Q: The target is a winged helix-turn-helix domain-containing protein from Trebonia sp.: MSSEERPEAAPATRPGSGDAPRSAPRRRRPAAEAAPGPAPDPRHSELRLTDPKAMRALAHPVRMALLDIIGATITLTATQASELLGESPANCAFHLRTLAKYGYIKEAGGGRGRERPWTIAHRSISLSDKDQAPQAKLAAEALAQVWYERLLDRIGRAFARNSWPTGWEDAAESSTTVAYLTPEETGQVGKALREVFEPYMDRRFDRSLRPAGALPVEFAVFGYPREDLAALPDSAPETETGE

The starting minibinder is: MSEELKKEIEEILEEFGGEVEWLDDNRVQAKFEIEDYTFYVVFRLYDKNIVVELTAMEEDEEDEDNYDDEIFMRIEDEIMDKLDSIALEILKRR

This is the structural model for those sequences.
């Protein structure tokens, strides 16, 4: 089903479109590869969220799922999203355009006729953590609510199935640790954990870097004070009277 | 949730032009029509917050290329502003 309002000319006129017929194009020796400019590679940029509308746009289960899928597939069209999510193609196109409006994704180039492939626009997304206006604070809290609910649901489903691909039974990780740390030490641990993953992060954007048998593996790390434990008395209850 | 609070939420949504349907005690759907576009929005009610899920345009489910980008950008901005205002009004009643 095609739309006359969206002629190929608009997508096909984008610079760098490499989806020429069977010739993978100028890819063999594109000037861009031979002379990489200093322009930021989207795979190395961070999107900092300060706009309440951008936060509320992402605070949607379907739109978060779309970001996950695009991150895995590199590119995605609304028709492909519809097949994966069971939403109508029109609804998927609406969600994708909403994500694009706020800078989470961009057109990947190489659109063919009716198709408009999308790709991730930034390596990571972060929230402002200080001095938020009240509307921004509410929006950030709503975003966090949706994100945590989706994450916990995903974790629950993965581990409740009690079945992993062959060879993954011992690799899947589920553990917790309580350590007594200062705020500074907690931040240092978080930084070290992010650094552990850094050698692998380019594989997200480049399939040729993925070794055979690699699967997408999710690590979710939460470092936070256990105030419930901090509120306990320093000694067992019976020793309170013996001081 | 009390019936009185449900009625107040319904009145707020209707004042903004929404056609209201409760999905359960914590989720209310509102249908909004803006120009030729129809939006379905679910408001998920939490103690101190509201998650607003702009779910669907009802027009042509099979025609992904039928959007005018400039009209989409303007209409989406209008619905997002409306949804923010609605969320704040409902939160004042909590």
């Amino acid at each position: 089903m095609s739309s006359e309002e969206r002629p190929e000319a608009a997508p096909a006129t984008r610079p760098g479109s490499g989806d020429a017929p069977r010739s993978a194009p100028r890819r063999r020796r594109p000037a861009a590869e031979a002379a990489p400019g200093p322009a930021p590679d989207p795979r190395h940029s961070e999107l900092r969220l300060t706009d309440p509308k951008a936060m509320r746009a992402l605070a949607h289960p379907v739109r978060m799922a779309l970001l996950d899928i695009i991150g895995a597939t590199i590119t995605l069209t609304a028709t492909q999203a519809s097949e994966l999510l069971g939403e109508s193609p029109a609804n998927c196109a609406f969600h994708l355009r909403t994500l694009a409006k706020y800078g989470y994704i961009k057109e990947a180039g190489g659109g063919r006729g009716r198709e408009r492939p999308w790709t991730i626009a930034h390596r990571s997304i972060s929230l402002s953590d200080k001095d938020q206006a009240p509307q921004a604070k509410l929006a950030a809290e709503a975003l966090a609510q949706v994100w945590y609910e989706r994450l916990l649901d995903r974790i629950g489903r993965a581990f409740a199935r009690n079945s992993w691909p062959t060879g993954w039974e011992d690799a899947a990780e589920s553990s917790t640790t309580v350590a007594y740390l200062t705020p500074e030490e907690t931040g240092q641990v978080g930084k070290a954990l992010r650094e552990v993953f850094e050698p692998y992060m380019d594989r997200r954007f480049d399939r040729s870097l993925r070794p055979a048998g690699a699967l997408p593996v999710e690590f979710a790390v939460f470092g936070y004070p256990r105030e419930d434990l901090a509120a306990l008395p320093d000694s067992a209850p019976e020793t309170e009277t013996g001081e | 949730m009390s019936e009185e609070l449900k009625k107040e939420i319904e009145e707020i949504l209707e004042e903004f032009g929404g056609e209201v349907e409760w999905l359960d005690d914590n989720r209310v759907q509102a249908k909004f029509e803006i120009e030729d576009y129809t939006f379905y929005v679910v408001f998920r009610l939490y103690d101190k917050n509201i998650v607003v899920e702009l779910t669907a345009m009802e027009e042509d489910e099979e025609d992904e290329d039928n959007y005018d980008d400039e009209i989409f950008m303007r209409i989406e901005d209008e619905i997002m502003d409306k949804l923010d205002s609605i969320a704040l009004e409902i939160l004042k009643r909590r």

A: Every structure and binding outcome discussed here is computed, not measured.

Q: Binder Ala56 grazes target Asn91, while Glu76 salt-bridges target Lys101 and hydrogen-bonds to Tyr102. Do A56F and E76K undermine what the starting design, our first reference, does well?

A: Yes, they undermine predicted binding. Phe56 still grazes target Asn91, but the pose shifts and Lys76 meets target Phe94 and Thr98. Losing the acid beside target Lys101 probably contributes.

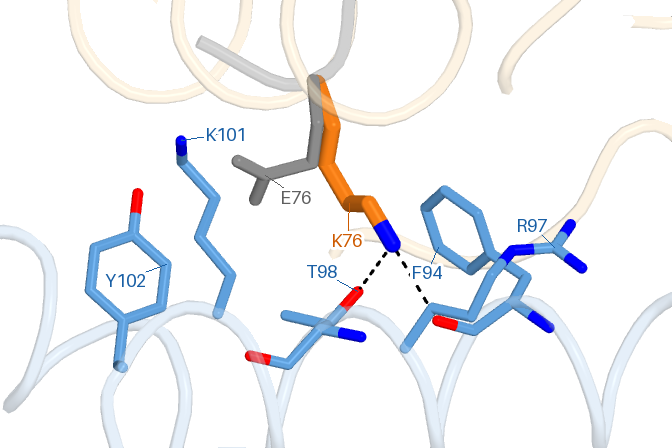
E76K is shown with the old side chain gray, the new one orange, and target residues including Lys101 and Tyr102 blue. Dashes in these pictures mark polar contacts in a single prediction; only those that persist from model to model count as bonds in the text.

Q: Binder Met57 contacts target Asn91 and Phe94, Asp65 brushes target Arg114, and Asp84 salt-bridges target Arg56. True or false: with M57W, D65Y and D84K, binding falls below the reference.

A: True, predicted binding is far worse. No reliable pose emerges, so added bulk and altered charge are only suspects.

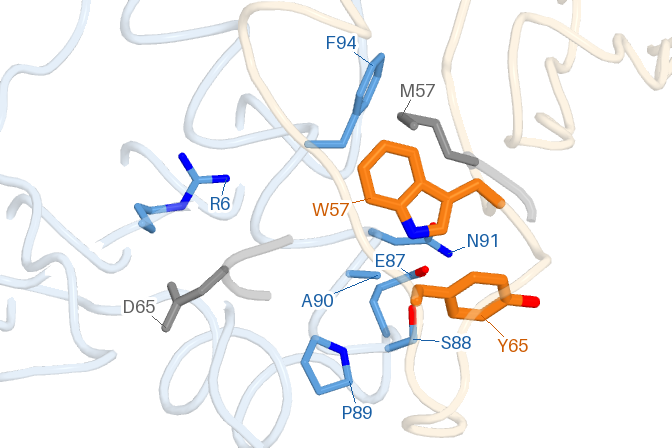
D65Y and M57W are overlaid on the earlier pose, near target Asn91 and Phe94.

Q: Binder Val51 packs against target Ala142, Gln145 and Val146; Ile50 and Asp60 hardly reach the target. Do I50V, V51S and D60I strengthen or weaken the complex?

A: They weaken the modelled complex and leave its pose uncertain. Polar serine may suit valine's largely nonpolar patch poorly.

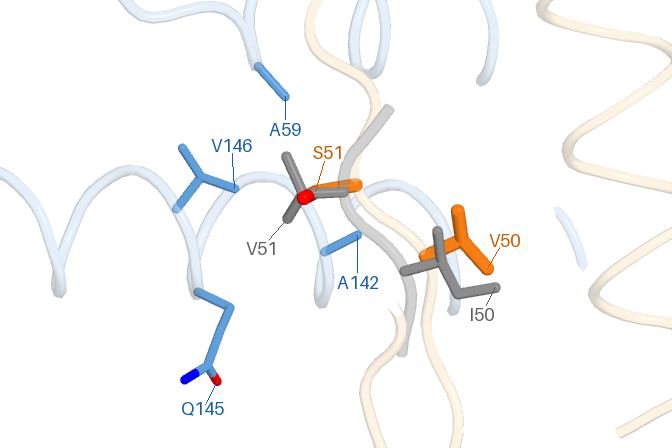
V51S and I50V appear with target Ala142, Gln145 and Val146.

Q: Binder Tyr46 rests on target Gln145 and Glu149, hydrogen-bonding to the latter. Does Y46F improve complementarity?

A: Yes, predicted binding improves greatly, and this mutant becomes the reference. In a shifted pose, Phe46 keeps target Gln145 and releases Glu149. Only a hydroxyl is removed, so perhaps its hydrogen bond fails to repay the cost of shedding water.

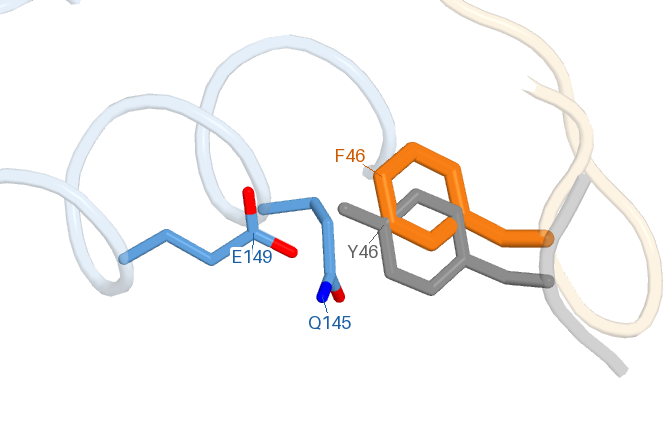
Y46F appears with target Gln145 and Glu149.

Q: Binder Glu53 skims target His60 and Pro61, and Phe72 leans on target Phe94. Is the E53L, F72W mutant a stronger binder than the reference?

A: No, it is predicted to be much weaker. Trp72 still meets target Phe94 and Leu53 skims target Pro61, so the contacts don't explain the drop.

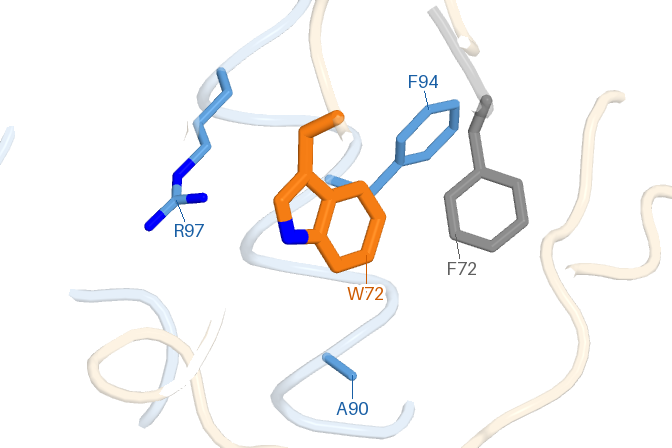
F72W appears near target Phe94 and Arg97, with the old binder overlaid on the new pose.

Q: Binder Asn49 hydrogen-bonds to target Arg56 and Leu138, Val51 contacts target Ala142 and Val146, and Asp81 salt-bridges target Lys53. Do N49L, V51A and D81F undermine the reference?

A: Yes, severely in the prediction, with no dependable pose. Giving up polar partners and nonpolar packing together may be too costly.

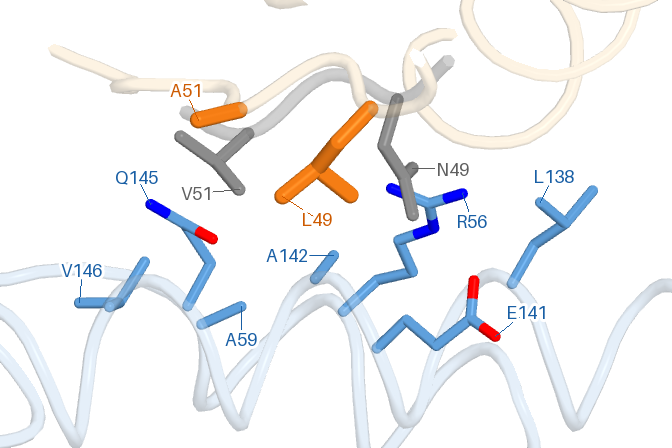
N49L and V51A are overlaid on the earlier pose, near target Arg56, Ala142 and Val146.

Q: Binder Arg44 salt-bridges target Glu149, Asn49 has those same hydrogen bonds, and Met57 lies against target Ala90, Asn91 and Phe94. True or false: R44K, N49W and M57F reduce binding.

A: True, expected binding falls sharply. The larger rings may crowd the interface, though no trustworthy pose shows this.

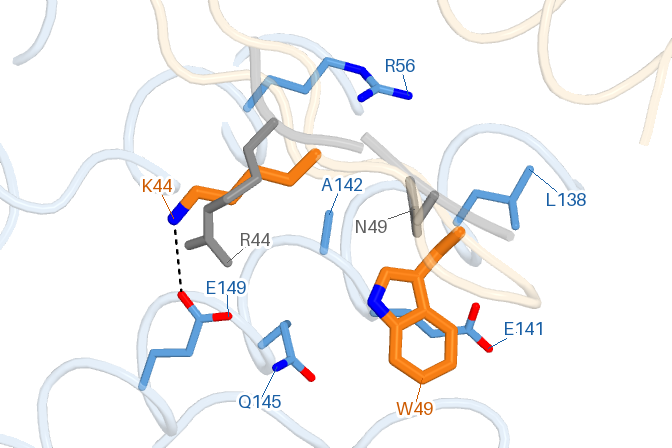
N49W and R44K appear with target Arg56, Leu138 and Glu149.

Q: Binder Phe39 sits against target Phe94. Does F39Y strengthen or weaken the complex?

A: It weakens the predicted complex. Tyr39 keeps that contact, so the cause is unclear; a hydroxyl may be unwelcome in this nonpolar spot.

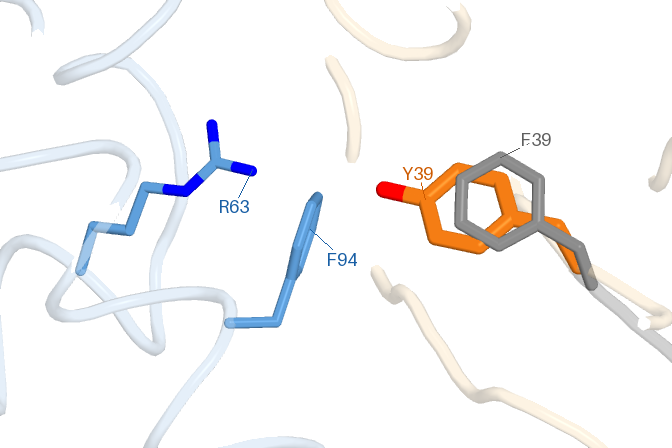
F39Y appears near target Arg63 and Phe94, with the old binder overlaid on the new pose.

Q: Binder Asn49 bonds to target Arg56 and Leu138, Asp65 brushes target Arg114, and Ile71 has no steady target partner. Do N49A, D65L and I71L improve complementarity?

A: No, computed binding is about unchanged, and the reference stays. Ala49 meets target Glu141, while Leu65 contacts target Phe94 and Arg97. Either asparagine's bonds are dispensable or the new loop contacts compensate.

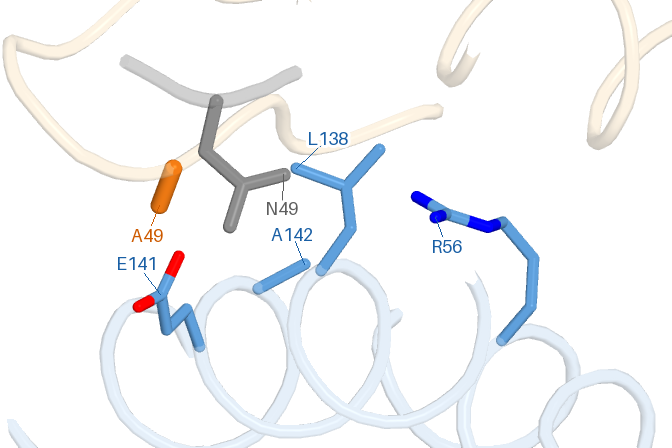
N49A appears with target Arg56, Leu138 and Glu141.

Q: Binder Leu54 only grazes target His60, as Tyr67 does target Ala90. Is the L54F, Y67R mutant a stronger binder?

A: No, it is predicted to be roughly equivalent and isn't kept. Arg67 hydrogen-bonds to target Ala90's backbone, while Phe54 stays marginal. Both positions seem tolerant.

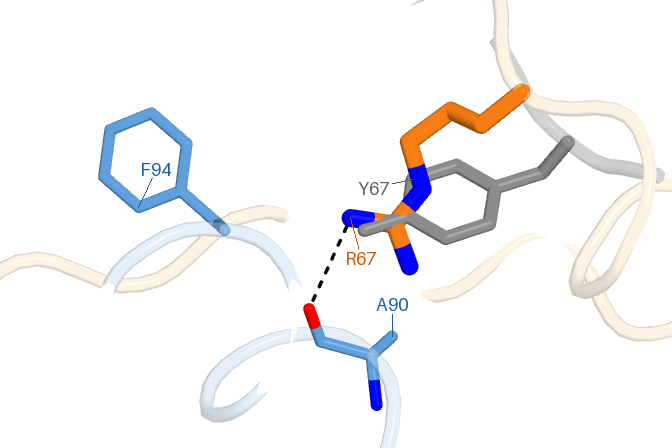
Y67R appears with target Ala90 and Phe94.

Q: Binder Ile50, in strand 4, hydrogen-bonds through its backbone to target Arg56. Does I50D undermine the reference?

A: Yes, predicted binding suffers greatly, with no settled pose. Aspartate offers the same backbone, so the likelier problem is a charge disturbing the strand's nonpolar packing.

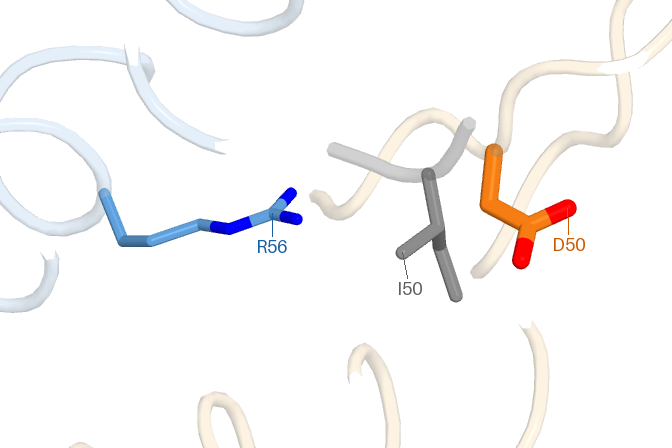
I50D is overlaid on the earlier pose, near target Arg56.

Q: Binder Phe39 contacts target Phe94, Phe46 contacts target Gln145, and Glu59 skims target Ala90. True or false: with F39P, F46H and E59P, binding no longer matches the reference.

A: True, it is expected to bind less well. His46 keeps target Gln145, but neither proline makes lasting contact. Proline at 39 removes aromatic packing and may distort strand 3.

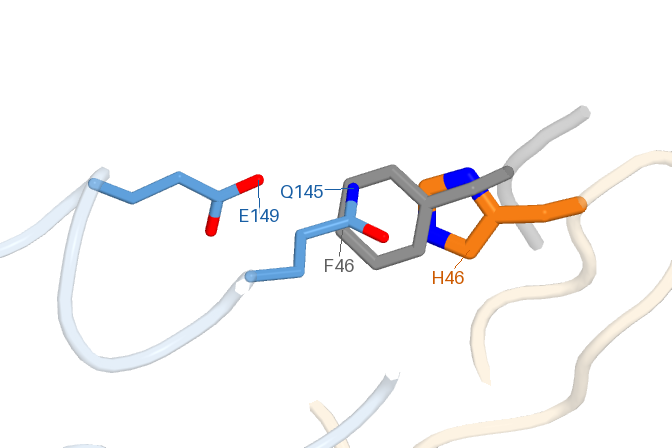
F46H appears with target Gln145 and Glu149.

Q: Binder Asp65 brushes target Arg114, while Glu76, in helix 2, now salt-bridges target Arg63 and touches Phe94. Do D65L and E76D strengthen or weaken the complex?

A: They strengthen the modelled complex, and both join the reference. The pose shifts: Leu65 rests on target Pro89, and Asp76 salt-bridges target Lys101 and hydrogen-bonds to Tyr102. The shorter acid may fit better, though either substitution could be responsible.

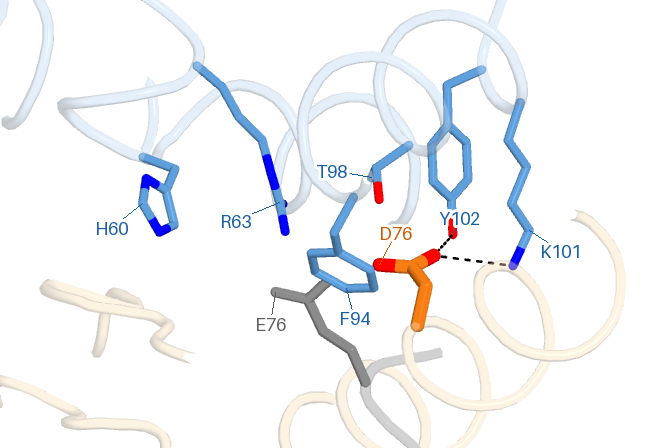
E76D appears with target Arg63, Lys101 and Tyr102.

Q: Binder Leu54 and Ala56 graze target His60 and Asn91, respectively, and Glu64 has no steady target partner. Do L54T, A56I and E64F improve complementarity?

A: Yes, predicted binding improves, and all three are carried forward. Thr54 and Ile56 remain marginal, while Phe64 covers target Pro89 and Ala90. A ring plausibly suits that nonpolar patch, but its effect isn't isolated.

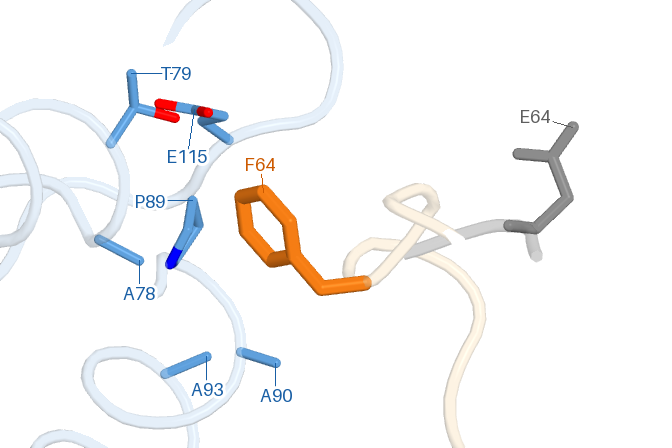
E64F appears near target Pro89 and Ala90, with the old binder overlaid on the new pose.

Q: Binder Phe46 now lies against target Ala142 and Gln145, and Glu53 skims target His60 and Pro61. Is the F46H, E53A mutant stronger than the reference?

A: No, it is predicted to be weaker. In a shifted pose, His46 hydrogen-bonds to target Gln145 but leaves Ala142, and Ala53 only brushes target Pro61. Lost nonpolar packing or the missing acid could be the cause.

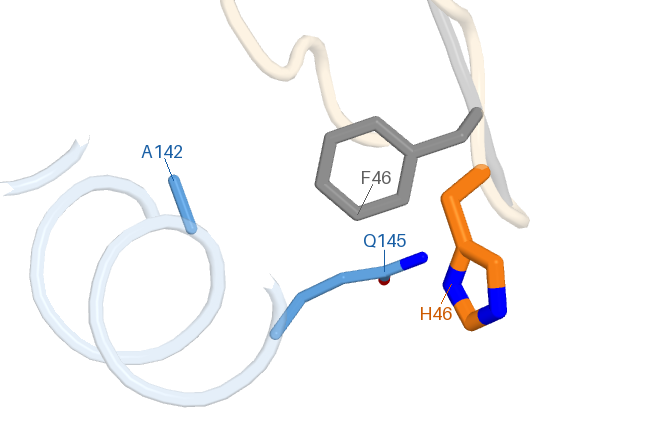
F46H appears with target Ala142 and Gln145.

Q: Does E53K alone, at that light contact with target His60 and Pro61, undermine the reference?

A: Yes, computed binding drops steeply. Lys53 packs against both, but the pose shifts and binder Asn49 loses its bond to target Arg56. A positive charge may suit this arginine-rich target poorly, and every mutant lacking Glu53 fares worse.

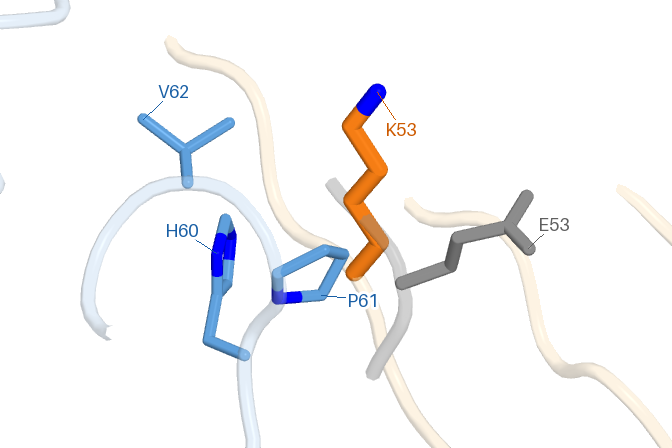
E53K appears near target His60 and Pro61, with the old binder overlaid on the new pose.

Q: Binder Leu65 now leans on target Arg114. True or false: L65A reduces binding.

A: False; predicted binding is about as good, though the reference keeps leucine. Ala65 makes the same contact, suggesting that bulk matters little here.

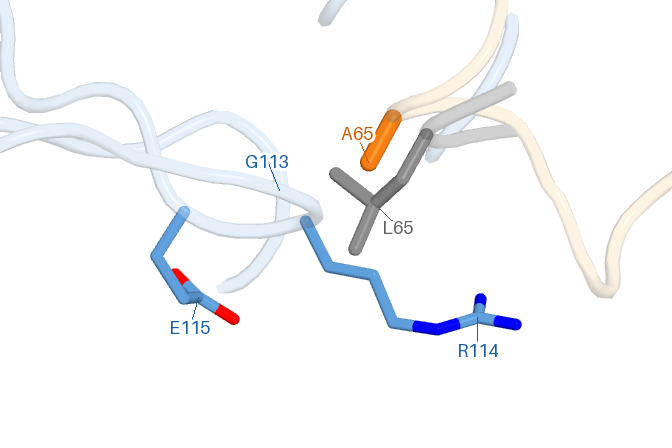
L65A appears with target Gly113, Arg114 and Glu115.

Q: Binder Asp63 has no steady target partner, Asp69 salt-bridges target Arg97 and Arg116, and Ala87 grazes target Arg56 and Leu138. Do D63Q, D69Q and A87Y strengthen or weaken the complex?

A: They greatly weaken the predicted complex. The pose shifts, Tyr87 meets target Arg56, and neither glutamine holds a contact. Losing Asp69's salt bridges is a likely cause, though it isn't tested alone.

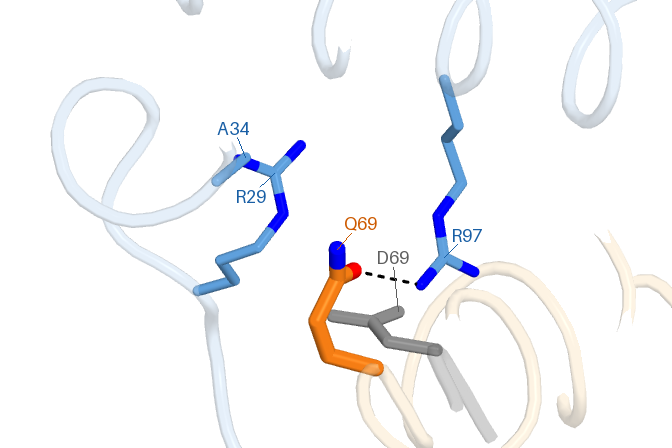
D69Q appears with target Arg97, with the old binder overlaid on the new pose.

Q: Which design comes out best?

A: The one carrying Y46F, L54T, A56I, E64F, D65L and E76D has a confidently modelled interface and is predicted to bind far better than the start: MSEELKKEIEEILEEFGGEVEWLDDNRVQAKFEIEDYTFYVVFRLFDKNIVVETTIMEEDEEDFLNYDDEIFMRIDDEIMDKLDSIALEILKRR

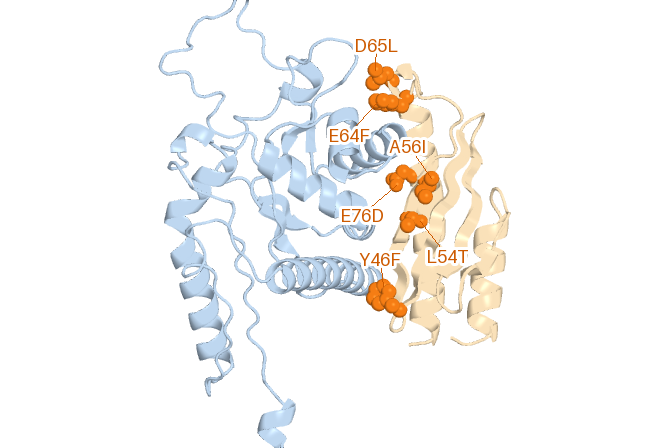
The final complex shows the target pale blue, the binder pale orange, and substituted side chains as orange spheres.

Q: What does this target want from a binder?

A: The predictions favor nonpolar packing: Phe46 and Val51 on the target helix bearing Ala142, Phe39 and Phe72 around target Phe94, and probably Phe64 over target Pro89 and Ala90. They also favor acids along helix 2, with Asp69 facing target Arg97 and Arg116, and Asp76 facing target Lys101. Binder positions 54, 65 and 67 appear more forgiving.

Single substitutions argue against tyrosine at binder positions 39 and 46, aspartate in place of Ile50, and lysine in place of Glu53. Combined substitutions warn, less certainly, against enlarging Asn49 or Met57, shrinking Val51, and removing helix 2's interface acids.